# Shaping a minibinder against ETT1

Our target was Enhancer of translation termination 1, or ETT1, from the yeast Yarrowia lipolytica. The site lay toward its C-terminal end, on a set of helices and adjoining loops where aliphatic side chains sat among many acidic residues and several lysines.

Here is the target's sequence: MAKRPLGLNKANKSKKKKLDSAEKAEKAVAKEISPENDESAEPAPALTLDADEEDDMGQLESLYKNWTSSERDSPRILHGVVHECDSLLQKAKGEGLPARFHEIYAASLLDLAEFADKKKPVKKKKVKSDDVAPETSDMFVDAALERVETGLEQYPEDAGLLFVKSRALKQDIDEKMSAVSKEERKETAKKMISQLNKILEVFKLAQKHASTVTPAQLDVVEELIELSGALESVVKQSDISETTLVACEKFYNEILASEKDENTVKKAHRGVGTCKMIVADSLLDLLDDDDEDNDDTVELAKKNLKAAIEHFQKSETDEDGEFMVTLAETMIQYGNLFETESDDQKKWYGEAVKRLRQAQRLGVGKYDEMILELEDD

And here is the starting design, a helical minibinder of 120 residues: SERIRELMKKLFKLLERIEQLAEKIEELAKEGDPETVDELHMAIHELEWALILLAYALWLLPRHGSPEAIEELEQLIERLEDLIQKLEELLEKGDPETIRELEQEIWELMREISELQRKL

Predicted structure:
Amino acid sequence: MAKRPLGLNKANKSKKKKLDSAEKAEKAVAKEISPENDESAEPAPALTLDADEEDDMGQLESLYKNWTSSERDSPRILHGVVHECDSLLQKAKGEGLPARFHEIYAASLLDLAEFADKKKPVKKKKVKSDDVAPETSDMFVDAALERVETGLEQYPEDAGLLFVKSRALKQDIDEKMSAVSKEERKETAKKMISQLNKILEVFKLAQKHASTVTPAQLDVVEELIELSGALESVVKQSDISETTLVACEKFYNEILASEKDENTVKKAHRGVGTCKMIVADSLLDLLDDDDEDNDDTVELAKKNLKAAIEHFQKSETDEDGEFMVTLAETMIQYGNLFETESDDQKKWYGEAVKRLRQAQRLGVGKYDEMILELEDD
Amino acid sequence: SERIRELMKKLFKLLERIEQLAEKIEELAKEGDPETVDELHMAIHELEWALILLAYALWLLPRHGSPEAIEELEQLIERLEDLIQKLEELLEKGDPETIRELEQEIWELMREISELQRKL
């Protein structure tokens, strides 16, 4: 049995499988450790005793920090976190656990999903291993969603739980899309597209209740933009046929109006720039050389590329060579829309060359041939 | 064809009005209530998006559209014009709640445009 989500074996009434025997062994070891730690840590016995429950959450926080501070490539730390969560859940017995407990538990289950096997479509009985039922990534995501909803029943406005919910809902779409047959993909994608803005609303609600939004938390918004494009490709629609992109750009602009943290603001600028780039690319992909309306459409694309460049420049750093390449590519695309050998084209190619050279100095890519083409004069 | 070209020209005249609104909002930002100014900026962005979605839909029509789709887009462009006019009226007297109501109307327009695009 994949014993890694240890608590999930107990919830199998609504789910197919669980961990079992490793959970008992880990609980026994944790109990032995607790008495020894109490003895060595008691220069102030009253504080230690009063903090027994706070020690439990403190221990959980410490285990989780070991994971978040690590390279995140070893699931053993996560199994320890989930085991401690299972232990605390058993100790609570009808008492409420804090919102942070549910947050850590759900987040750890989501992180475990990245190490789990994918669910295989239409393969009953032949997928079962011997005596160990593997935990699949979709089952970890389902468990995380159940945990976050349990927490939200008690703490409906908790920002941490709402952030984890948005991550879990996005990842649930990925799991559903990877599990469906070829015949079902298009219909399933249509259903998932309609849910993207709802996920953003959960994220926005989390941000409303939080004291701050980190750049890492904003990754969900970037993932929604990417997912929207992927789902629309399955349905054979354009990248801008759904309003998810509009909603994400609006949200980034709201972040720019309200947030003060420099790294969050820079991430939001990159977000707006990316949205503007997608619009310009979509418009330019449809150009017909013979259509008189091309001039107006090109001007709209140029407006969006110029806005993208302006936002990207506000998020630029001297140390991010990969982003310098992104900005340079945007500047080249913008320059391509000017008349050949015009002053404007030369200006924007020159700005791109500056970034490509700097990226090379930082060890990102080799652009000597492209630079020669851009400086062709 | 000719009708699509006329609609595209109308759409770009609406873009000029949106840009004029943006300039007026920047002047109001120097002395205006920050919440009101923020909502005006959001409404402008949403109007620009509605315009972009309409321009993209007009571009798709020669390949996939029908006479009925052209009429639907023309009606949606007229709704965009009405919403721009409403925002022009709110520049001096709008409060955040009234501007948010207009933003909801713009979002309804954008959803209708997206639904039409899916038919194309």
């Amino acid at each position: 049995m994949a014993k890694r989500p240890l608590g999930l074996n107990k919830a199998n009434k609504s789910k197919k499988k669980k961990l079992d025997s490793a959970e008992k062994a880990e609980k026994a070891v944790a109990k032995e450790i607790s008495p020894e730690n109490d003895e060595s840590a008691e220069p102030a016995p009253a504080l230690t005793l009063d903090a027994d429950e706070e020690d439990d959450m403190g221990q959980l926080e410490s285990l989780y920090k070991n994971w978040t501070s690590s390279e995140r490539d070893s699931p053993r730390i996560l199994h320890g976190v989930v085991h401690e969560c299972d232990s605390l859940l058993q100790k609570a017995k009808g008492e409420g656990l804090p919102a942070r407990f549910h947050e850590i538990y759900a987040a750890s289950l989501l992180d475990l999903a990245e190490f789990a096997d994918k669910k295989k479509p239409v393969k009953k009985k032949k997928v079962k291993s011997d005596d160990v039922a593997p935990e699949t990534s979709d089952m970890f995501v389902d468990a995380a969603l159940e945990r976050v909803e349990t927490g939200l029943e008690q703490y409906p406005e908790d920002a941490g739980l709402l952030f984890v919910k948005s991550r879990a809902l996005k990842q649930d779409i990925d799991e559903k899309m990877s599990a469906v047959s070829k015949e079902e993909r298009k219909e399933t994608a249509k259903k998932m597209i309609s849910q993207l803005n709802k996920i953003l609303e959960v994220f926005k609600l989390a941000q409303k209740h939080a004291s701050t939004v980190t750049p890492a938390q904003l990754d969900v918004v970037e993932e929604l933009i990417e997912l929207s494009g992927a789902l629309e490709s399955v349905v054979k629609q354009s990248d801008i046929s759904e309003t998810t992109l509009v909603a994400c750009e609006k949200f980034y602009n709201e972040i720019l109006a309200s947030e003060k943290d420099e790294n969050t603001v820079k991430k939001a600028h990159r977000g707006v720039g990316t949205c503007k780039m997608i619009v310009a690319d979509s418009l330019l992909d449809l150009l017909d050389d013979d259509d008189e309306d091309n001039d107006d459409t090109v001007e709209l694309a140029k407006k969006n590329l110029k806005a993208a460049i302006e936002h990207f420049q506000k998020s630029e750093t001297d140390e991010d060579g990969e982003f310098m390449v992104t900005l340079a590519e945007t500047m080249i695309q913008y320059g391509n829309l000017f008349e050949t050998e015009s002053d404007d084209q030369k200006k924007w190619y020159g700005e791109a060359v500056k970034r490509l050279r700097q990226a090379q100095r930082l060890g990102v890519g080799k652009y000597d041939e492209m630079i020669l083409e851009l400086e062709d004069d | 064809s000719e009708r699509i070209r006329e609609l595209m020209k109308k759409l770009f005249k609406l873009l000029e009005r949106i840009e004029q609104l943006a300039e007026k909002i920047e002047e109001l930002a120097k002395e205006g209530d920050p919440e009101t100014v923020d909502e005006l900026h959001m409404a402008i962005h949403e109007l620009e998006w509605a315009l972009i979605l309409l321009a993209y839909a007009l571009w798709l029509l020669p390949r996939h559209g029908s006479p009925e789709a052209i009429e639907e887009l023309e009606q949606l462009i007229e709704r965009l014009e009405d919403l721009i006019q409403k925002l022009e009226e709110l520049l001096e007297k709008g409060d955040p709640e009234t501007i948010r109501e207009l933003e909801q109307e713009i979002w309804e327009l954008m959803r209708e445009i997206s639904e039409l695009q899916r038919k194309l």

Every effect reported here rests on a model's assessment of a predicted interface, so structures and outcomes alike were computed, not measured. Each mutant was made from, and compared with, the best design up to that point, which I'll call the parent.

## Helix 1 and its neighbours on helix 2

Let's begin with the binder mutation Met8Phe. The model suggested that it left affinity for the target far lower than before. Met8, on helix 1, had only grazed the target's Asp296 and Thr297, yet with phenylalanine there the binder could not be placed reliably. Perhaps a rigid ring did not fit where a flexible chain had, but an uncertain pose could not show that.

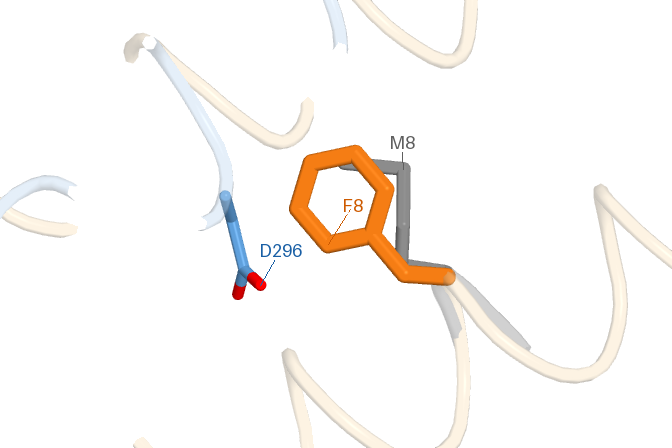
Met8Phe near target Asp296, with the old binder laid onto the new pose, the old side chain gray, the new one orange and the target's residues blue. Each close-up shows one of several predicted models, with close polar atoms joined by dashes; a bond that most other predictions lack is treated as absent in the text.

The Glu19Phe mutant was predicted to bind the target much worse. Farther along helix 1, Glu19 had lightly touched the target's Lys303, and after the mutation no dependable complex emerged. An acid near a lysine may have been worth more than so slight a contact implied, or the ring may have been too bulky.

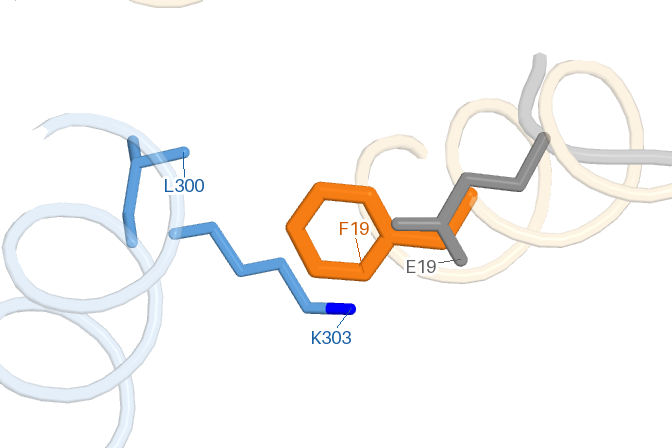
Glu19Phe beside target Leu300 and Lys303.

As a variant of the same parent, Phe12Gln/Tyr56Ser was modelled as a far weaker binder. Phe12 had rested on the target's Asp296 and Leu300, while Tyr56, on helix 2, had covered the target's Ser238, Ile240, Ser282 and Leu286. With both rings replaced by smaller polar groups, the model found no convincing arrangement. Lost packing was the likely cause, though this mutant could not divide the blame.

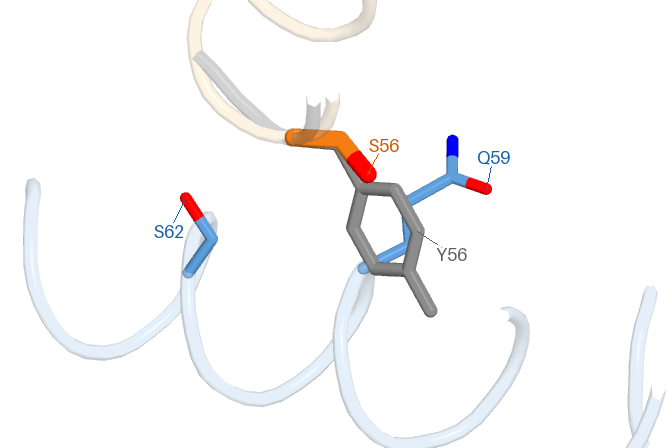
Tyr56Ser with target Gln59 and Ser62, the old binder superimposed on the new pose.

What about Phe12Asn alone? From the prediction, it seemed to leave affinity far lower. The ring that had lain against the target's Asp296 and Leu300 was gone, and the pose was again uncertain, even with the binder's Tyr56 intact. I took this to mean that position 12 needed more reach and nonpolar surface than a short amide offered. The starting design remained the parent.

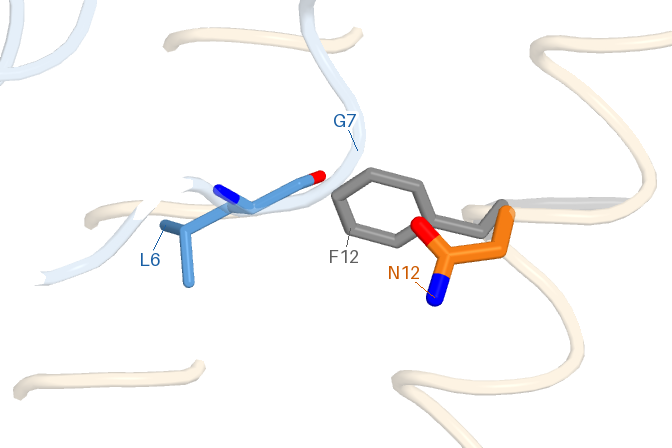
Phe12Asn with target Leu6 and Gly7, the old binder overlaid on the new pose.

As a result of Phe12Met/Asp38Phe, predicted affinity increased, and this mutant became the parent. Met12 stayed against the target's Asp296 and met Glu299 in place of Leu300. On helix 2, Asp38 had scarcely reached the target's Ala257, whereas Phe38 lay against both Ala257 and Glu254. Plausibly methionine preserved nonpolar bulk, while phenylalanine added packing and removed a negative charge near a target acid. Neither mutation was tested alone, so the credit went to the pair.

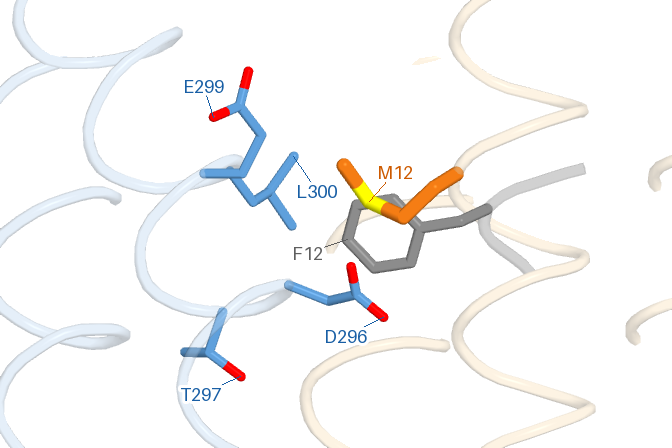
Phe12Met among target Asp296, Thr297, Glu299 and Leu300.

## The middle of helix 2 and the flanking contacts

For His45Ile/Trp49Ile, the model suggested lower affinity than before, so the parent stood. The binder's Trp49 had spread across the target's Leu245, Val246, Glu249 and Val279, and had hydrogen-bonded to Glu249. Ile49 reached only Val246. Ile45 kept the histidine's contact with the target's Asn253 and added Glu249, but that apparently could not make up for the missing indole.

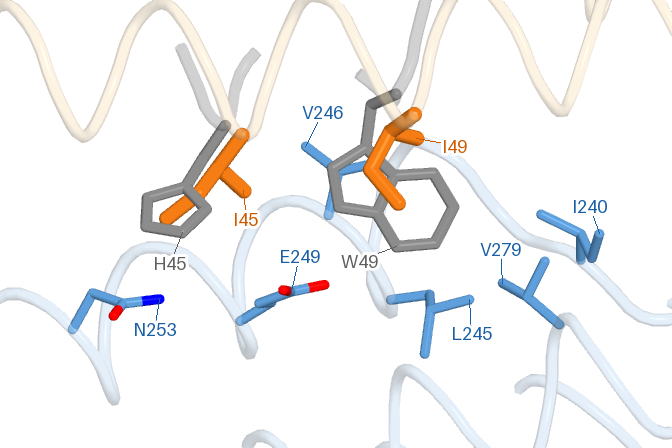
Trp49Ile and His45Ile facing target Leu245, Val246, Glu249, Asn253 and Val279.

The Pro62Tyr/Ser114Asn mutant was computed to bind better, and both mutations were carried forward. Neither old residue had held a steady contact in the parent. Now Tyr62, on helix 2, brushed the target's Asp293, and Asn114, on helix 4, leaned on the target's Glu242. The binder's Tyr56 and Trp59 also gained hydrogen bonds, to the target's Ser238 and Thr297 respectively. The larger side chains may have extended the interface, or helped their neighbours settle.

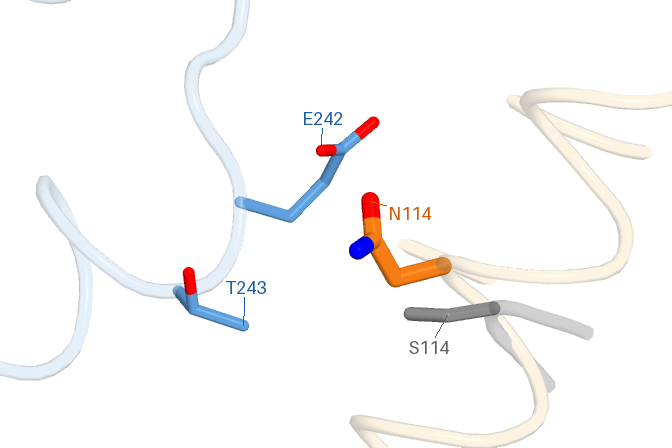
Ser114Asn next to target Glu242 and Thr243.

As a variant of this new parent, Trp49Phe was predicted to be a much weaker binder, and it was dropped. Phe49 still met the target's Leu245, Val246 and Val279, and added Ile240 and Glu242. But it lost both the packing and the hydrogen bond with Glu249, and the whole pose shifted. Notice that phenylalanine, like isoleucine, is smaller than tryptophan and has no side-chain donor. Hydrophobicity alone was probably not enough here.

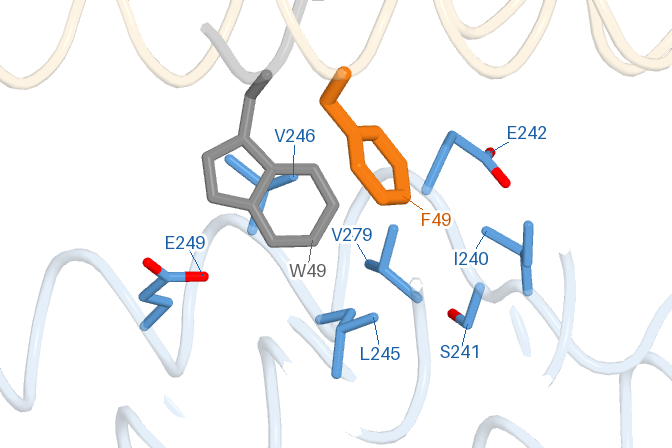
Trp49Phe amid target Ile240, Glu242, Leu245, Val246, Glu249 and Val279.

## The rim along the target's loops

Leu60Gln, it seemed from the model, left affinity about where it was. Leu60, late in helix 2, had lacked a consistent partner, and Gln60 only skimmed the target's Gln237 and Ser238. Elsewhere, the binder's His45 gained a hydrogen bond to the target's Glu249, while its Tyr56 lost one to Ser238. These changes may have cancelled out, and the parent was retained.

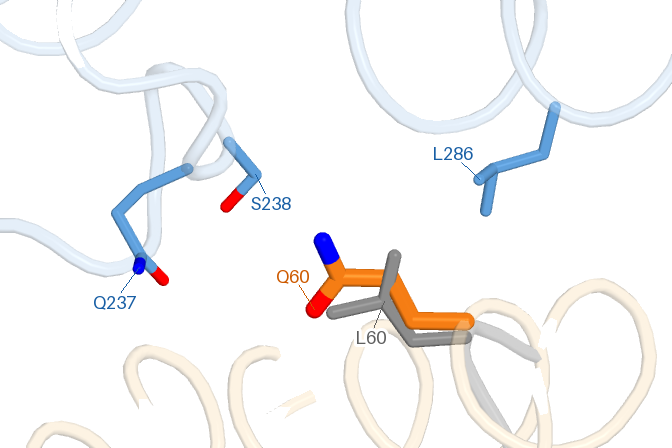
Leu60Gln near target Gln237, Ser238 and Leu286.

With Leu60Arg, computed affinity rose, and the mutant took over as parent. Where leucine had found no regular contact, arginine lay against the target's Gln237 and hydrogen-bonded to its backbone. The bond from binder Tyr56 to target Ser238 was lost here too. Arginine's longer reach probably set it apart from glutamine, and its positive charge should have suited this acidic surface.

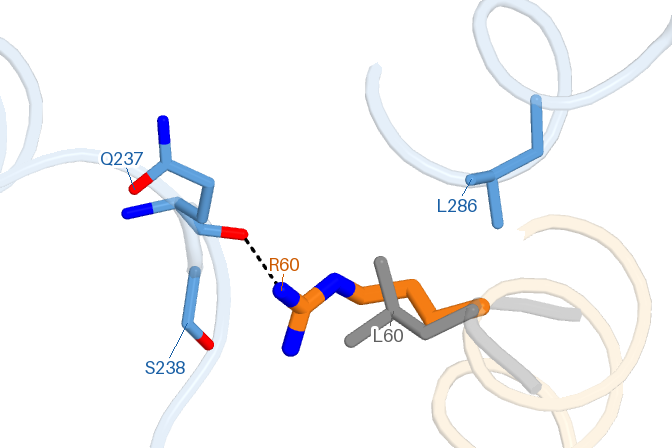
Leu60Arg near target Gln237, Ser238 and Leu286.

The model suggested that Arg5His left affinity essentially unchanged, and it was not kept. In this parent, Arg5 on helix 1 had made only glancing contact with the target's Asp296, and His5 was similarly loose against Glu292 and Asp296. There was apparently little to lose or gain.

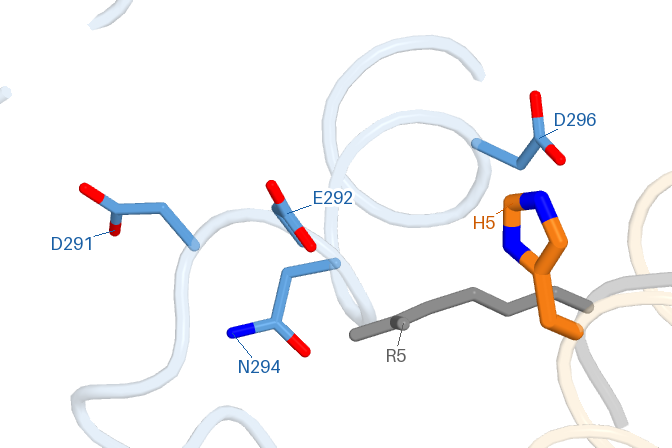
Arg5His alongside target Asp291, Glu292, Asn294 and Asp296.

The Trp59Leu mutant bound the target better in the prediction, and became the parent. Trp59 had contacted the target's Leu286, Asp291 and Asn294 and hydrogen-bonded to Thr297. Leu59 simply nestled against Leu286 and Thr297. Meanwhile, the binder's Tyr56 gained the target's Glu242 and Leu283. A salt bridge formed between binder Glu48 and target Lys276, while that between binder Glu103 and target Lys250 disappeared. My reading was that the smaller side chain let helix 2 seat more snugly, outweighing the lost hydrogen bond.

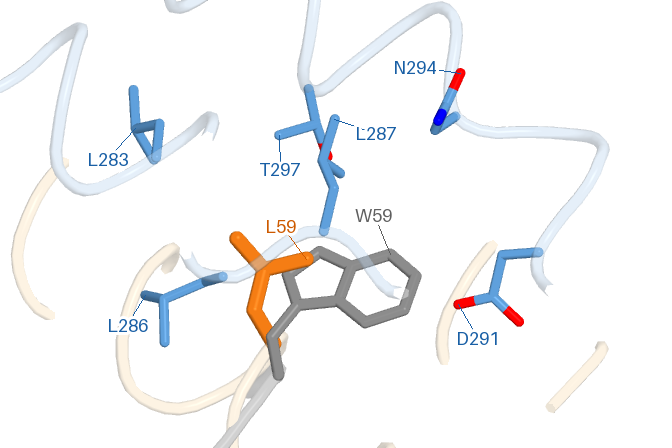
Trp59Leu among target Leu283, Leu286, Leu287, Asp291, Asn294 and Thr297.

As a variant of that parent, Tyr62Asn was modelled as a roughly equal binder, so tyrosine stayed. By now Tyr62 lay against the target's Asp288 and Asp291, with a hydrogen bond to the latter, and Asn62 hardly reached either. Next door, the binder's Arg63 traded its hydrogen bonds to the backbone of target Leu286 and Leu287 for a salt bridge with Asp288, which may have compensated.

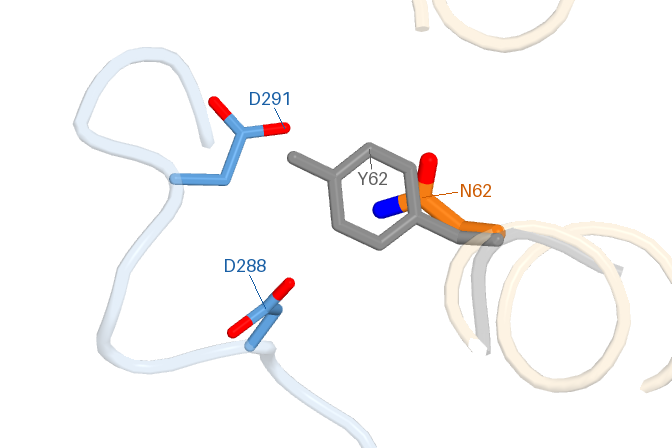
Tyr62Asn opposite target Asp288 and Asp291.

Arg5Asn/Arg118His appeared to leave predicted affinity much where it was, and the parent stood. In that parent, Arg5 and Arg118 had formed salt bridges with the target's Asp293 and Asp239 respectively. Asn5 kept only a faint contact with Asp293, while His118, on helix 4, rested on the target's Gln237 and hydrogen-bonded to it. Salt bridges at a rim compete with water, which could explain why giving them up cost so little.

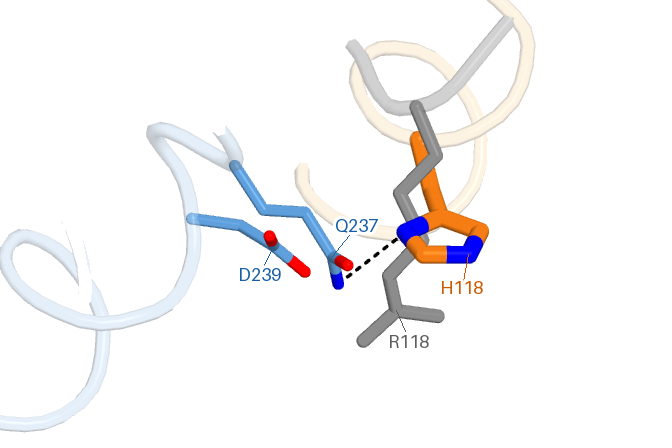
Arg118His beside target Gln237 and Asp239.

## The interface as a whole

The best design overall was therefore the Trp59Leu parent, which carried Phe12Met/Asp38Phe/Trp59Leu/Leu60Arg/Pro62Tyr/Ser114Asn and was predicted to bind far better than the start.

Here is its sequence: SERIRELMKKLMKLLERIEQLAEKIEELAKEGDPETVFELHMAIHELEWALILLAYALLRLYRHGSPEAIEELEQLIERLEDLIQKLEELLEKGDPETIRELEQEIWELMREINELQRKL

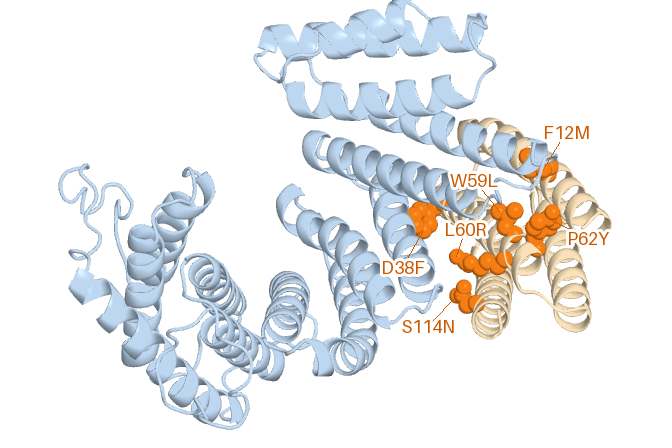
The whole final complex, with the target pale blue, the binder pale orange and the side chains that differ from the start as orange spheres.

So what did this target want? At the centre of binder helix 2, the predictions favored tryptophan at 49, covering the target's Leu245, Val246 and Val279 while bonding to Glu249. Farther along, they favored a compact leucine at 59 and a long, positive arginine at 60, which in the final complex paired with the target's Glu242. The binder's Tyr56 packed broadly beside them, though it was never mutated alone.

Around that core, they favored a sizeable nonpolar residue at binder position 12, with methionine there and phenylalanine at 38 supported only as a pair. The same caveat applied to tyrosine at 62 and asparagine at 114. Rim positions 5, 62 and 118 tolerated the polar replacements tried. The things to avoid, by these predictions, were phenylalanine at 8 or 19, a short polar residue at 12, and a smaller hydrophobe in place of Trp49.